Mutating a minibinder against a nuclear transport factor 2 family protein

The target is a nuclear transport factor 2 family protein from Solirubrobacterales bacterium.

Target sequence: MSGTEIVMPEIGNNSPRQAWLRDFNIAFIEGEIDRTLGFVAEDITWELVGEGTIEGREGMRAWLQSMAGKTARKVEFHHFITHGRTAAVNGSYEMESGSKFEFCDIYEFTSAASDSPIVNYTSYVVRIQKEE

Starting binder sequence: MSDEDIYLLFRALMNDDPEELRRVLKKYLPDDEADRIIKDGKFDTVDTLAAVLKIAMKNFGLSKSEARIFLFALYIFNDIDEEDYRKVLREIQ

Co-folded model of the target and the binder:
């Protein structure tokens, strides 16, 4: 058990791609490295917008391995939006330190099939500044 | 160069474990150079993080983009101050 609290919106049972993305994100959060990599293409590109890019499944593996044992206190998913070969998922995560981030991930798949792998994974991440 | 060693390096940074970081660095650097990098104020200094990432890029083949994303993970999980994160980011350009 990862110990991360996961808050999930209602996902329609008639949206197989949304369920697929839920399963991907849960595997990712729980640090299930091999399972997570089963959702991505060998030539995946992961872009963290404004920061950098990781190329390939093996680059993603190295990153996931470096994160082993580190988890958020809470991840809250807000929306799962799917359309053809693309999807968007947004939400927030809160760290053990109390730091909070909002994210929006854009997905491109190798095809419109509901189980085709992720070939482009674009993350927008914003740290939440505390007001007074 | 081994992908395992890159993982061990960043896991040591992630866990704030200077003894493990020193052990990994000494596999690839002279003892005096590794010890110089891991001094008092080790993981909470811009200089230490920048030095480790530059070594990873120069000696272990880590791309600049990969270094930035690993640094972002440290920023998120180790609660690195945003100003220090930005300073390290500029130093590894």
């Amino acid at each position: 058990m990862s110990g991360t609290e996961i808050v999930m919106p209602e996902i329609g049972n008639n949206s197989p791609r949304q369920a697929w993305l839920r399963d991907f994100n849960i595997a990712f959060i729980e640090g299930e490295i091999d399972r997570t990599l089963g959702f991505v293409a060998e030539d995946i590109t992961w872009e963290l917008v404004g920061e950098g890019t990781i190329e390939g499944r093996e680059g993603m593996r190295a990153w996931l391995q470096s994160m082993a044992g580190k988890t958020a206190r809470k991840v809250e998913f807000h929306h799962f939006i799917t359309h053809g070969r693309t999807a968007a998922v947004n939400g927030s995560y809160e760290m053990e330190s109390g730091s909070k981030f909002e994210f929006c991930d854009i997905y491109e798949f190798t095809s419109a099939a509901s189980d085709s792998p992720i070939v482009n994974y674009t993350s927008y991440v914003v740290r939440i500044q505390k007001e007074e | 160069m081994s992908d395992e060693d890159i993982y061990l390096l960043f896991r040591a940074l992630m866990n704030d474990d200077p003894e493990e970081l020193r052990r990994v660095l000494k596999k690839y650097l002279p003892d005096d150079e590794a010890d110089r990098i891991i001094k008092d104020g080790k993981f909470d200094t811009v200089d230490t993080l920048a030095a480790v990432l530059k070594i990873a890029m120069k000696n272990f083949g880590l791309s600049k983009s990969e270094a930035r994303i690993f640094l972002f993970a440290l920023y998120i999980f180790n609660d690195i101050d945003e100003e220090d994160y930005r300073k390290v980011l500029r130093e590894i350009q």

Every structure and verdict here comes from computation, with designs judged by a predicted interface score and no affinity measured.

1. The first variant changed F to Y at position 70, in the binder's fifth helix, where the phenylalanine lay against A62, W63 and S66 of a target helix. It was superior by the score and became the incumbent. Y70 stayed on target W63 and S66 but left A62. Tyrosine keeps the aromatic ring and adds a hydroxyl, which may have suited a surface that mixes a tryptophan with polar serine and backbone groups.

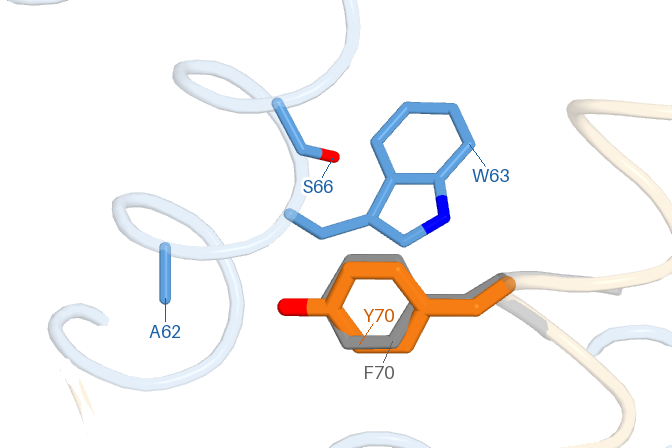
F to Y at binder position 70 beside target A62, W63 and S66, with the old side chain gray, the new one orange and the target's residues blue. In every panel, a dashed line is a polar contact in that particular model; only those that persist from model to model count as bonds in the text.

2. The next mutation was F to L at position 72, also in the fifth helix. F72 rested on L48, E51 and V125 in the target's strands. This variant was far inferior by the score, and F72 stayed. The prediction could not place the binder with confidence, so there were no reliable new contacts to examine. Leucine is hydrophobic too, which suggests that the size or flat shape of the ring mattered for spanning target L48 and V125.

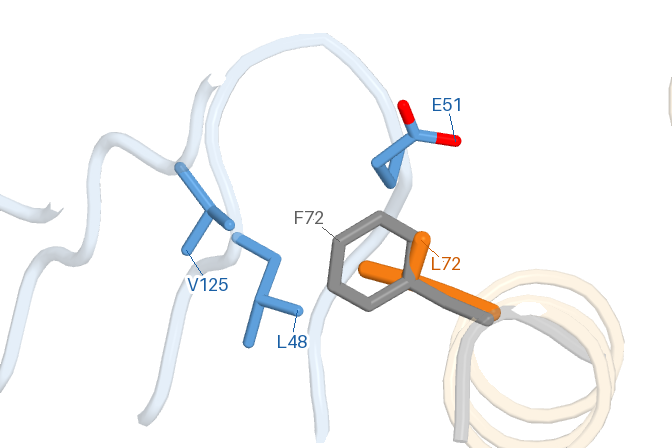
F to L at binder position 72, with target L48, E51 and V125.

3. Two mutations came together: Y to A at position 7, in the first helix, and A to G at position 73, in the fifth. Y7 had leaned on target Q65 and S66, and A73 on target W63 and M67. The pair proved superior by the score, and both were carried forward. A7 touched target A62, while G73 only grazed W63 and M67. Elsewhere, binder R11 reached target S66 and hydrogen-bonded to the backbone of A68, and binder N78 hydrogen-bonded to target K70. Removing bulk may have let the two helices settle more favorably, though neither mutation could be credited separately.

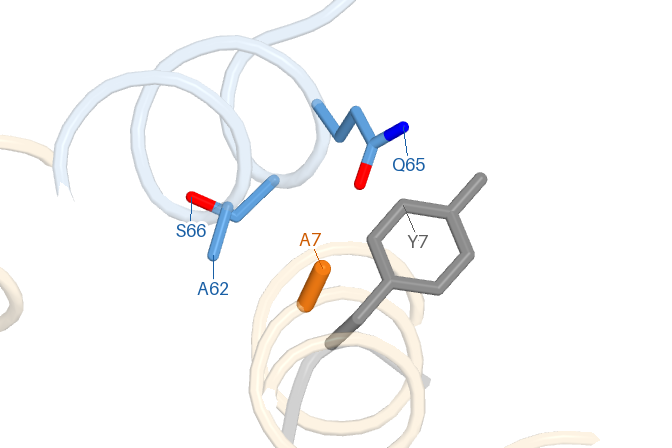
Y to A at binder position 7, with target A62, Q65 and S66.

4. The same sites changed again, with A to T at position 7 and G to I at position 73. In the incumbent, A7 met target A62, and G73 had only faint contact with target W63 and M67. By the score the result was far inferior, and it was discarded. T7 touched target Q65 and I73 pressed on W63. Binder I69 gained target W46 and binder F72 gained E51, but the hydrogen bonds from binder R11 to target A68 and from the binder's I69 backbone to target W63 disappeared, as did binder Y75's contact with target F101. A branched isoleucine may have crowded the space beside W63, although the threonine could have contributed.

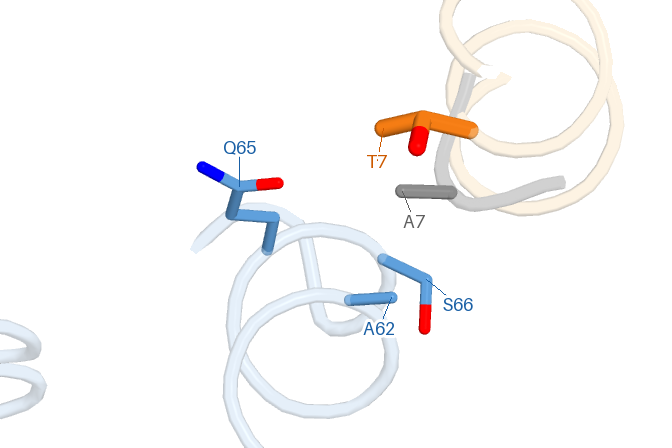
A to T at binder position 7, with target A62, Q65 and S66.

5. This variant substituted Y to W at position 70. In the incumbent's model, the tyrosine lay on target W63 and S66 and also hydrogen-bonded to the W63 backbone. Tryptophan was inferior by the score, so Y70 remained. W70 spread over target I54, A62 and W63 and hydrogen-bonded to S66 instead. Farther away, binder Y75 lost its hydrogen bond to target R127 while the backbone of binder I80 gained one. The wider ring touched more of the target, but probably could not make up for the bond that the tyrosine hydroxyl supplied.

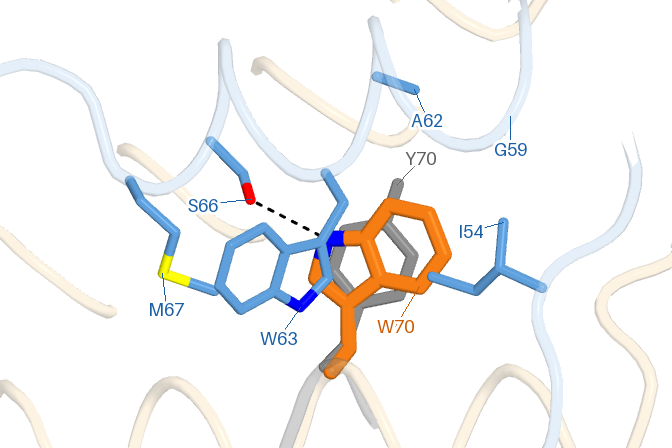
Y to W at binder position 70, with target residues including I54, A62, W63 and S66.

6. A charge was reversed by R to E at position 68, in the fifth helix. R68 lay along target E51, formed a salt bridge with it, and hydrogen-bonded to the target backbone at G50 and E51. The incumbent held, as the variant was inferior by the score. E68 still touched target E51 but made none of those polar interactions. A likely explanation was that glutamate could not donate the hydrogen bonds and placed one negative charge beside another.

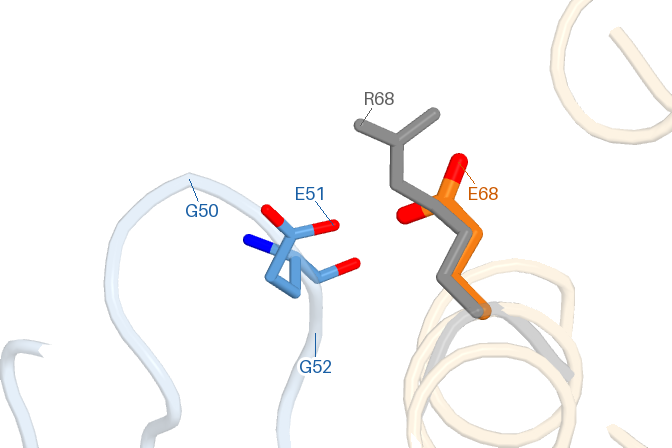
R to E at binder position 68, with target G50, E51 and G52.

7. Next came Y to G at position 70, removing the side chain that covered target W63 and S66 and bonded to the W63 backbone. The score marked this variant as inferior, and the tyrosine was kept. G70 scarcely reached target W63. Binder R11 also lost target A68 and binder I69 lost target L48, although binder F72 picked up E51. With phenylalanine, tryptophan and glycine all falling behind tyrosine, the site appeared to favor a single ring with a polar tip.

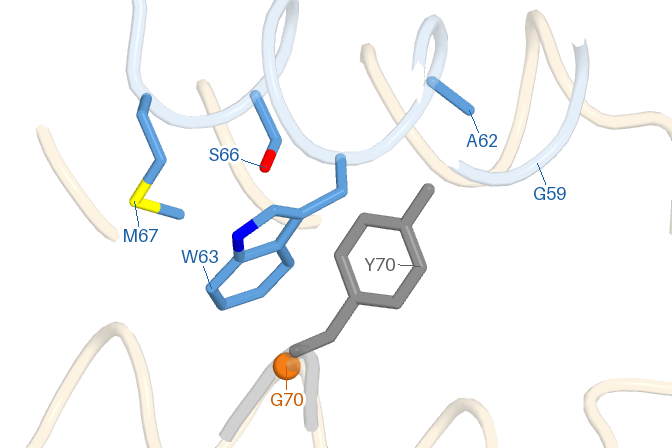
Y to G at binder position 70, with target residues including A62, W63 and S66.

8. The mutation here was F to Q at position 77, late in the fifth helix. F77 sat among target M67, K70, T71 and M95. The variant came out far inferior by the score and was dropped. Q77 kept target M67 and K70 but lost T71 and M95. Binder R11 came away from target A68 and binder Y75 from target F101, while binder F72 again gained E51. A flexible polar amide was probably a poor replacement for an aromatic ring between two methionines.

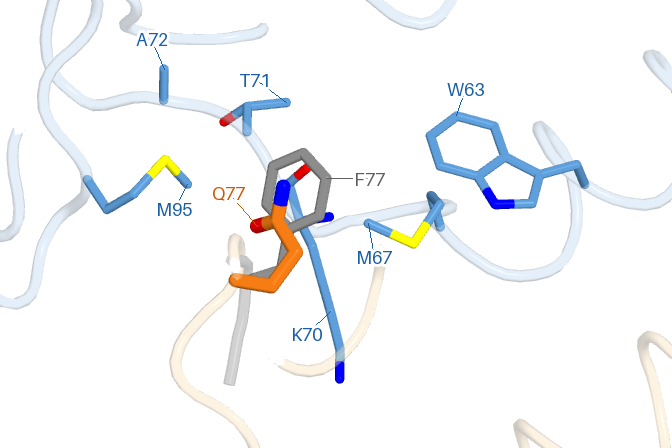
F to Q at binder position 77, with target residues including M67, K70, T71 and M95.

9. Near the start of the first helix, the variant carried D to Y at position 3. The aspartate had touched only target A62. This one was superior by the score and took over as the incumbent. Y3 extended across target E58, G59 and A62. Glycine and alanine leave a shallow patch on a helix that a flat ring can cover, and removing a negative charge near target E58 may also have helped.

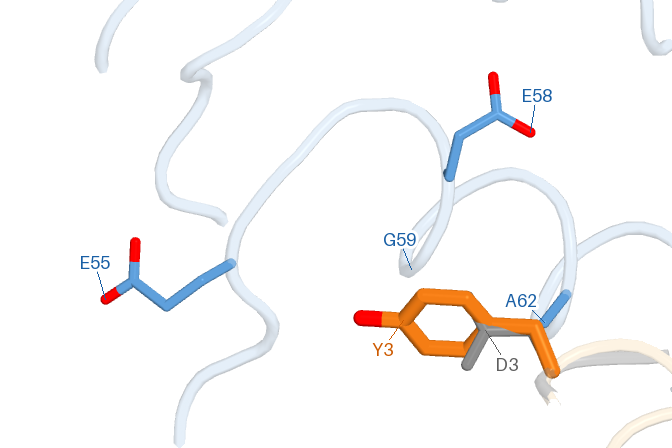
D to Y at binder position 3, with target E55, E58, G59 and A62.

10. Also in the first helix, F to L at position 10 replaced a residue that merely brushed target S66. The variant was far inferior by the score, leaving F10 in place. L10 made fuller contact with target S66, but binder A7 moved from target A62 to Q65 and S66. Binder M14 lost both its contact with target M67 and its backbone hydrogen bond to target K70, while binder S65 gained target G52. These shifts suggested that F10 helped position the first helix, a role that its own faint target contact did not reveal.

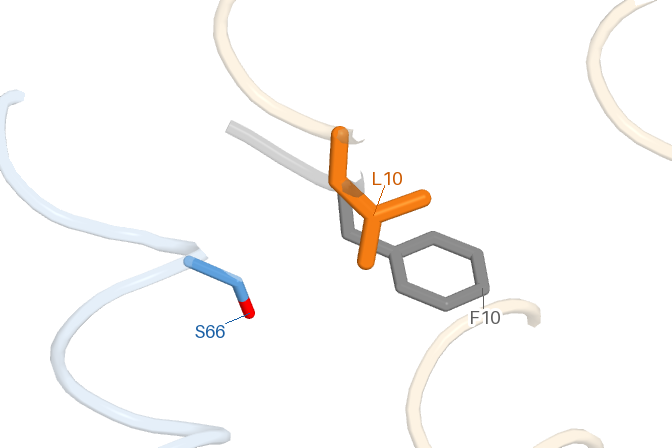
F to L at binder position 10, with target S66.

11. Three mutations were combined: F to L at position 10, R to N at position 68, and L to V at position 89 in the sixth helix. F10 brushed target S66, R68 lay on target E51 and bonded to its backbone, and L89 just reached E51. Together they were far inferior by the score, and none was retained. L10 rested on target S66, N68 kept only the hydrogen bond to the E51 backbone, and V89 had no consistent target contact. The leucine at position 10 had already caused a large decline alone and may have been sufficient here, so little could be concluded about the other two.

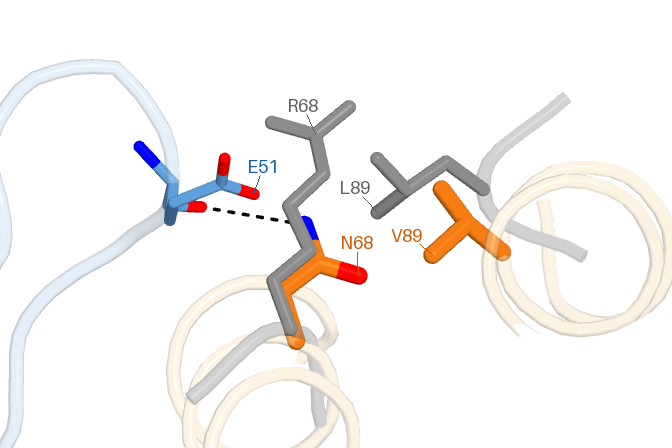
R to N at binder position 68 and L to V at position 89, with target E51.

12. The following variant had R to Y at position 11, in the first helix. R11 lay over target S66 and A68 and hydrogen-bonded to the target backbone at Q65 and A68. Superior by the score, this variant became the new incumbent. Y11 still covered target S66 and A68, but without either hydrogen bond. The contacts did not explain the gain, although a broad ring might have fitted well over these small residues.

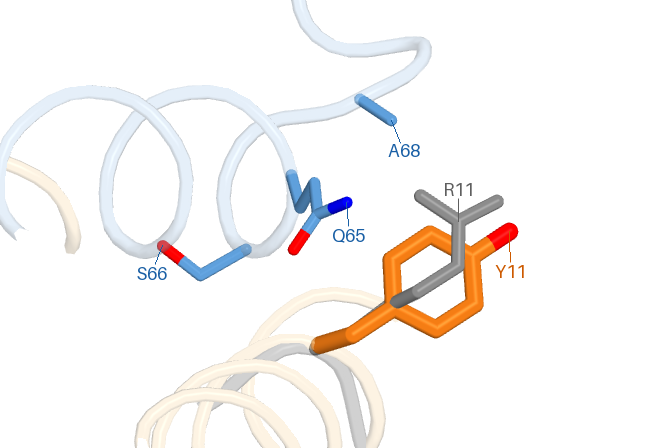
R to Y at binder position 11, with target Q65, S66 and A68.

13. This variant combined A to V at position 7, Y to R at position 11, and L to V at position 74 in the fifth helix. Beforehand, A7 touched target A62, Y11 covered target S66 and A68, and L74 grazed target M67. The combination was superior by the score, and all three mutations went forward. V7 reached both A62 and Q65 on the target, the restored R11 lay on S66 and A68 and bonded to their backbones, and V74 remained marginal at M67. Binder F10 closed on target S66, while binder F77 lost target T71. Valine may have filled the space at position 7 better, but no mutation was isolated, and the result did not establish arginine as preferable to tyrosine.

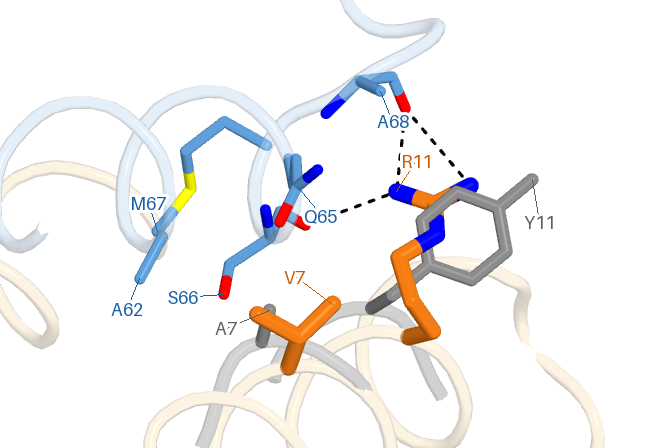
Y to R at binder position 11 and A to V at position 7, with target A62, Q65, S66, M67 and A68.

14. In the fifth helix, I to A at position 69 shortened a side chain that touched target L48, G52, T53, I54 and W63. The variant was about level by the score, and the incumbent kept I69. A69 retained target G52 and I54, along with the hydrogen bond from its own backbone to W63. Binder S65 gained a backbone-to-backbone hydrogen bond with target T53, binder Y70 reached target I54, and binder F72 traded target L48 for E51. Adjustments by these neighbors may have offset the missing bulk.

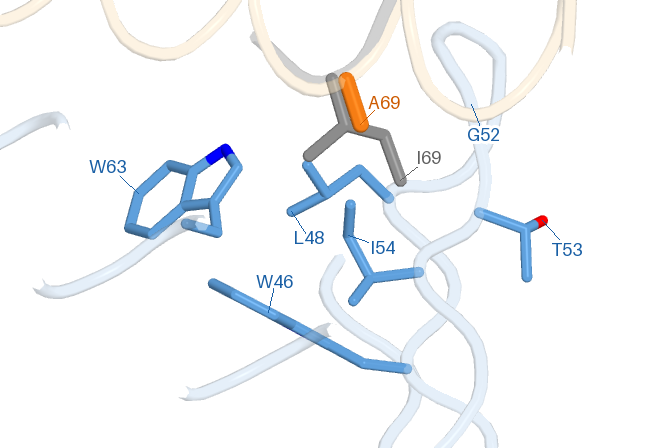
I to A at binder position 69, with target residues including L48, G52, T53, I54 and W63.

15. The mutations were R to H at position 11, E to T at position 66 in the fifth helix, and I to A at position 69. R11 bonded to the target backbone at S66 and A68, E66 touched target I54, and I69 sat among target L48, G52, T53, I54 and W63. This set was inferior by the score and was not adopted. H11 only skimmed target Q65, S66 and A68, and binder F10 lost target S66. T66 hydrogen-bonded to the target's T53 backbone, and A69 made the same contacts as when tested alone. Since that alanine had been neutral, suspicion fell on the other two mutations, especially the poorly engaged histidine.

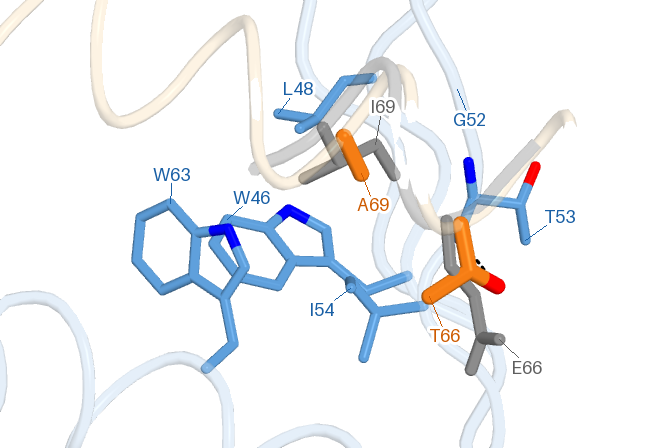
I to A at binder position 69 and E to T at position 66, with target residues including G52, T53, I54 and W63.

16. R to H at position 11 was then tested alone, replacing the arginine that covered target S66 and A68 and bonded to their backbones. By the score it was inferior, and R11 stayed. H11 again made only glancing contact with target Q65, S66 and A68, though binder F77 regained target T71. The histidine could therefore have accounted for the previous decline. Because tyrosine had done well here without hydrogen bonds, histidine's shorter reach and poor coverage seemed a likelier cause than the lost bonds alone.

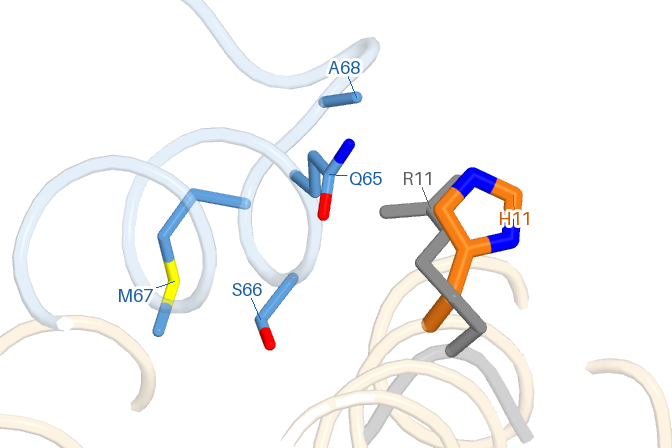
R to H at binder position 11, with target Q65, S66, M67 and A68.

17. In the sixth helix, Y to S at position 85 replaced a tyrosine that hydrogen-bonded to target E51. The score was essentially unchanged, and the incumbent stood. S85 made no lasting contact with the target, while binder F77 touched target T71. The tyrosine's hydrogen bond apparently added little, perhaps because water could readily take its place.

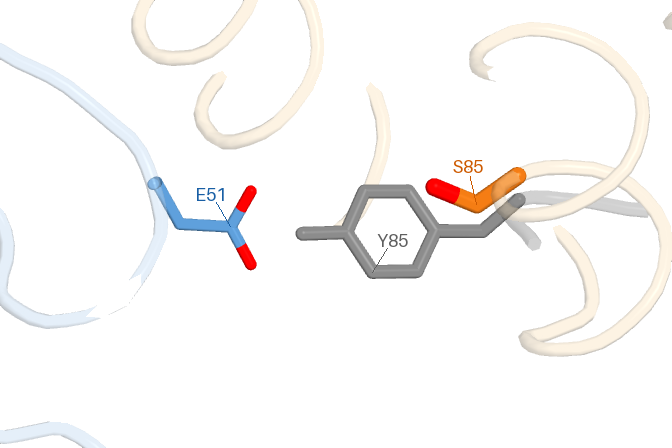
Y to S at binder position 85, with target E51.

The best design overall was variant 13, which was far superior to the start by the score and had a confidently predicted interface. Its net mutations were D to Y at position 3, Y to V at position 7, F to Y at position 70, A to G at position 73 and L to V at position 74.

Final binder sequence: MSYEDIVLLFRALMNDDPEELRRVLKKYLPDDEADRIIKDGKFDTVDTLAAVLKIAMKNFGLSKSEARIYLFGVYIFNDIDEEDYRKVLREIQ

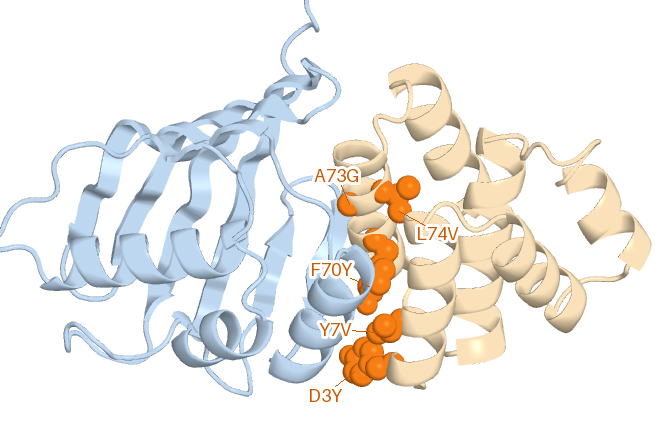
The whole final complex, with the target pale blue, the binder pale orange and the side chains that differ from the start as orange spheres.

The predictions favored a binder whose fifth helix carried aromatic anchors: F72 against target L48 and V125, F77 between target M67 and M95, and Y70 on target W63 and S66. They also favored arginine over glutamate at position 68, beside target E51, and were compatible with a very small residue at position 73, although that site never changed alone. Binder I76 on target Y93, M95 and F101, and binder D79 in a salt bridge with target R127, were part of the modelled interface at both start and finish but went untested.

On the binder's first helix, the predictions favored tyrosine at position 3 over target E58, G59 and A62, phenylalanine at position 10, and arginine or tyrosine at position 11 to cover target S66 and A68. Alanine and valine at position 7 each appeared in improved combinations, while positions 69 and 85 tolerated smaller residues without benefit. The changes most strongly disfavored on their own were leucine at position 10 or 72 and glutamine at position 77. The predictions also argued against tryptophan or glycine at position 70, histidine at position 11, and the pairing of threonine at position 7 with isoleucine at position 73.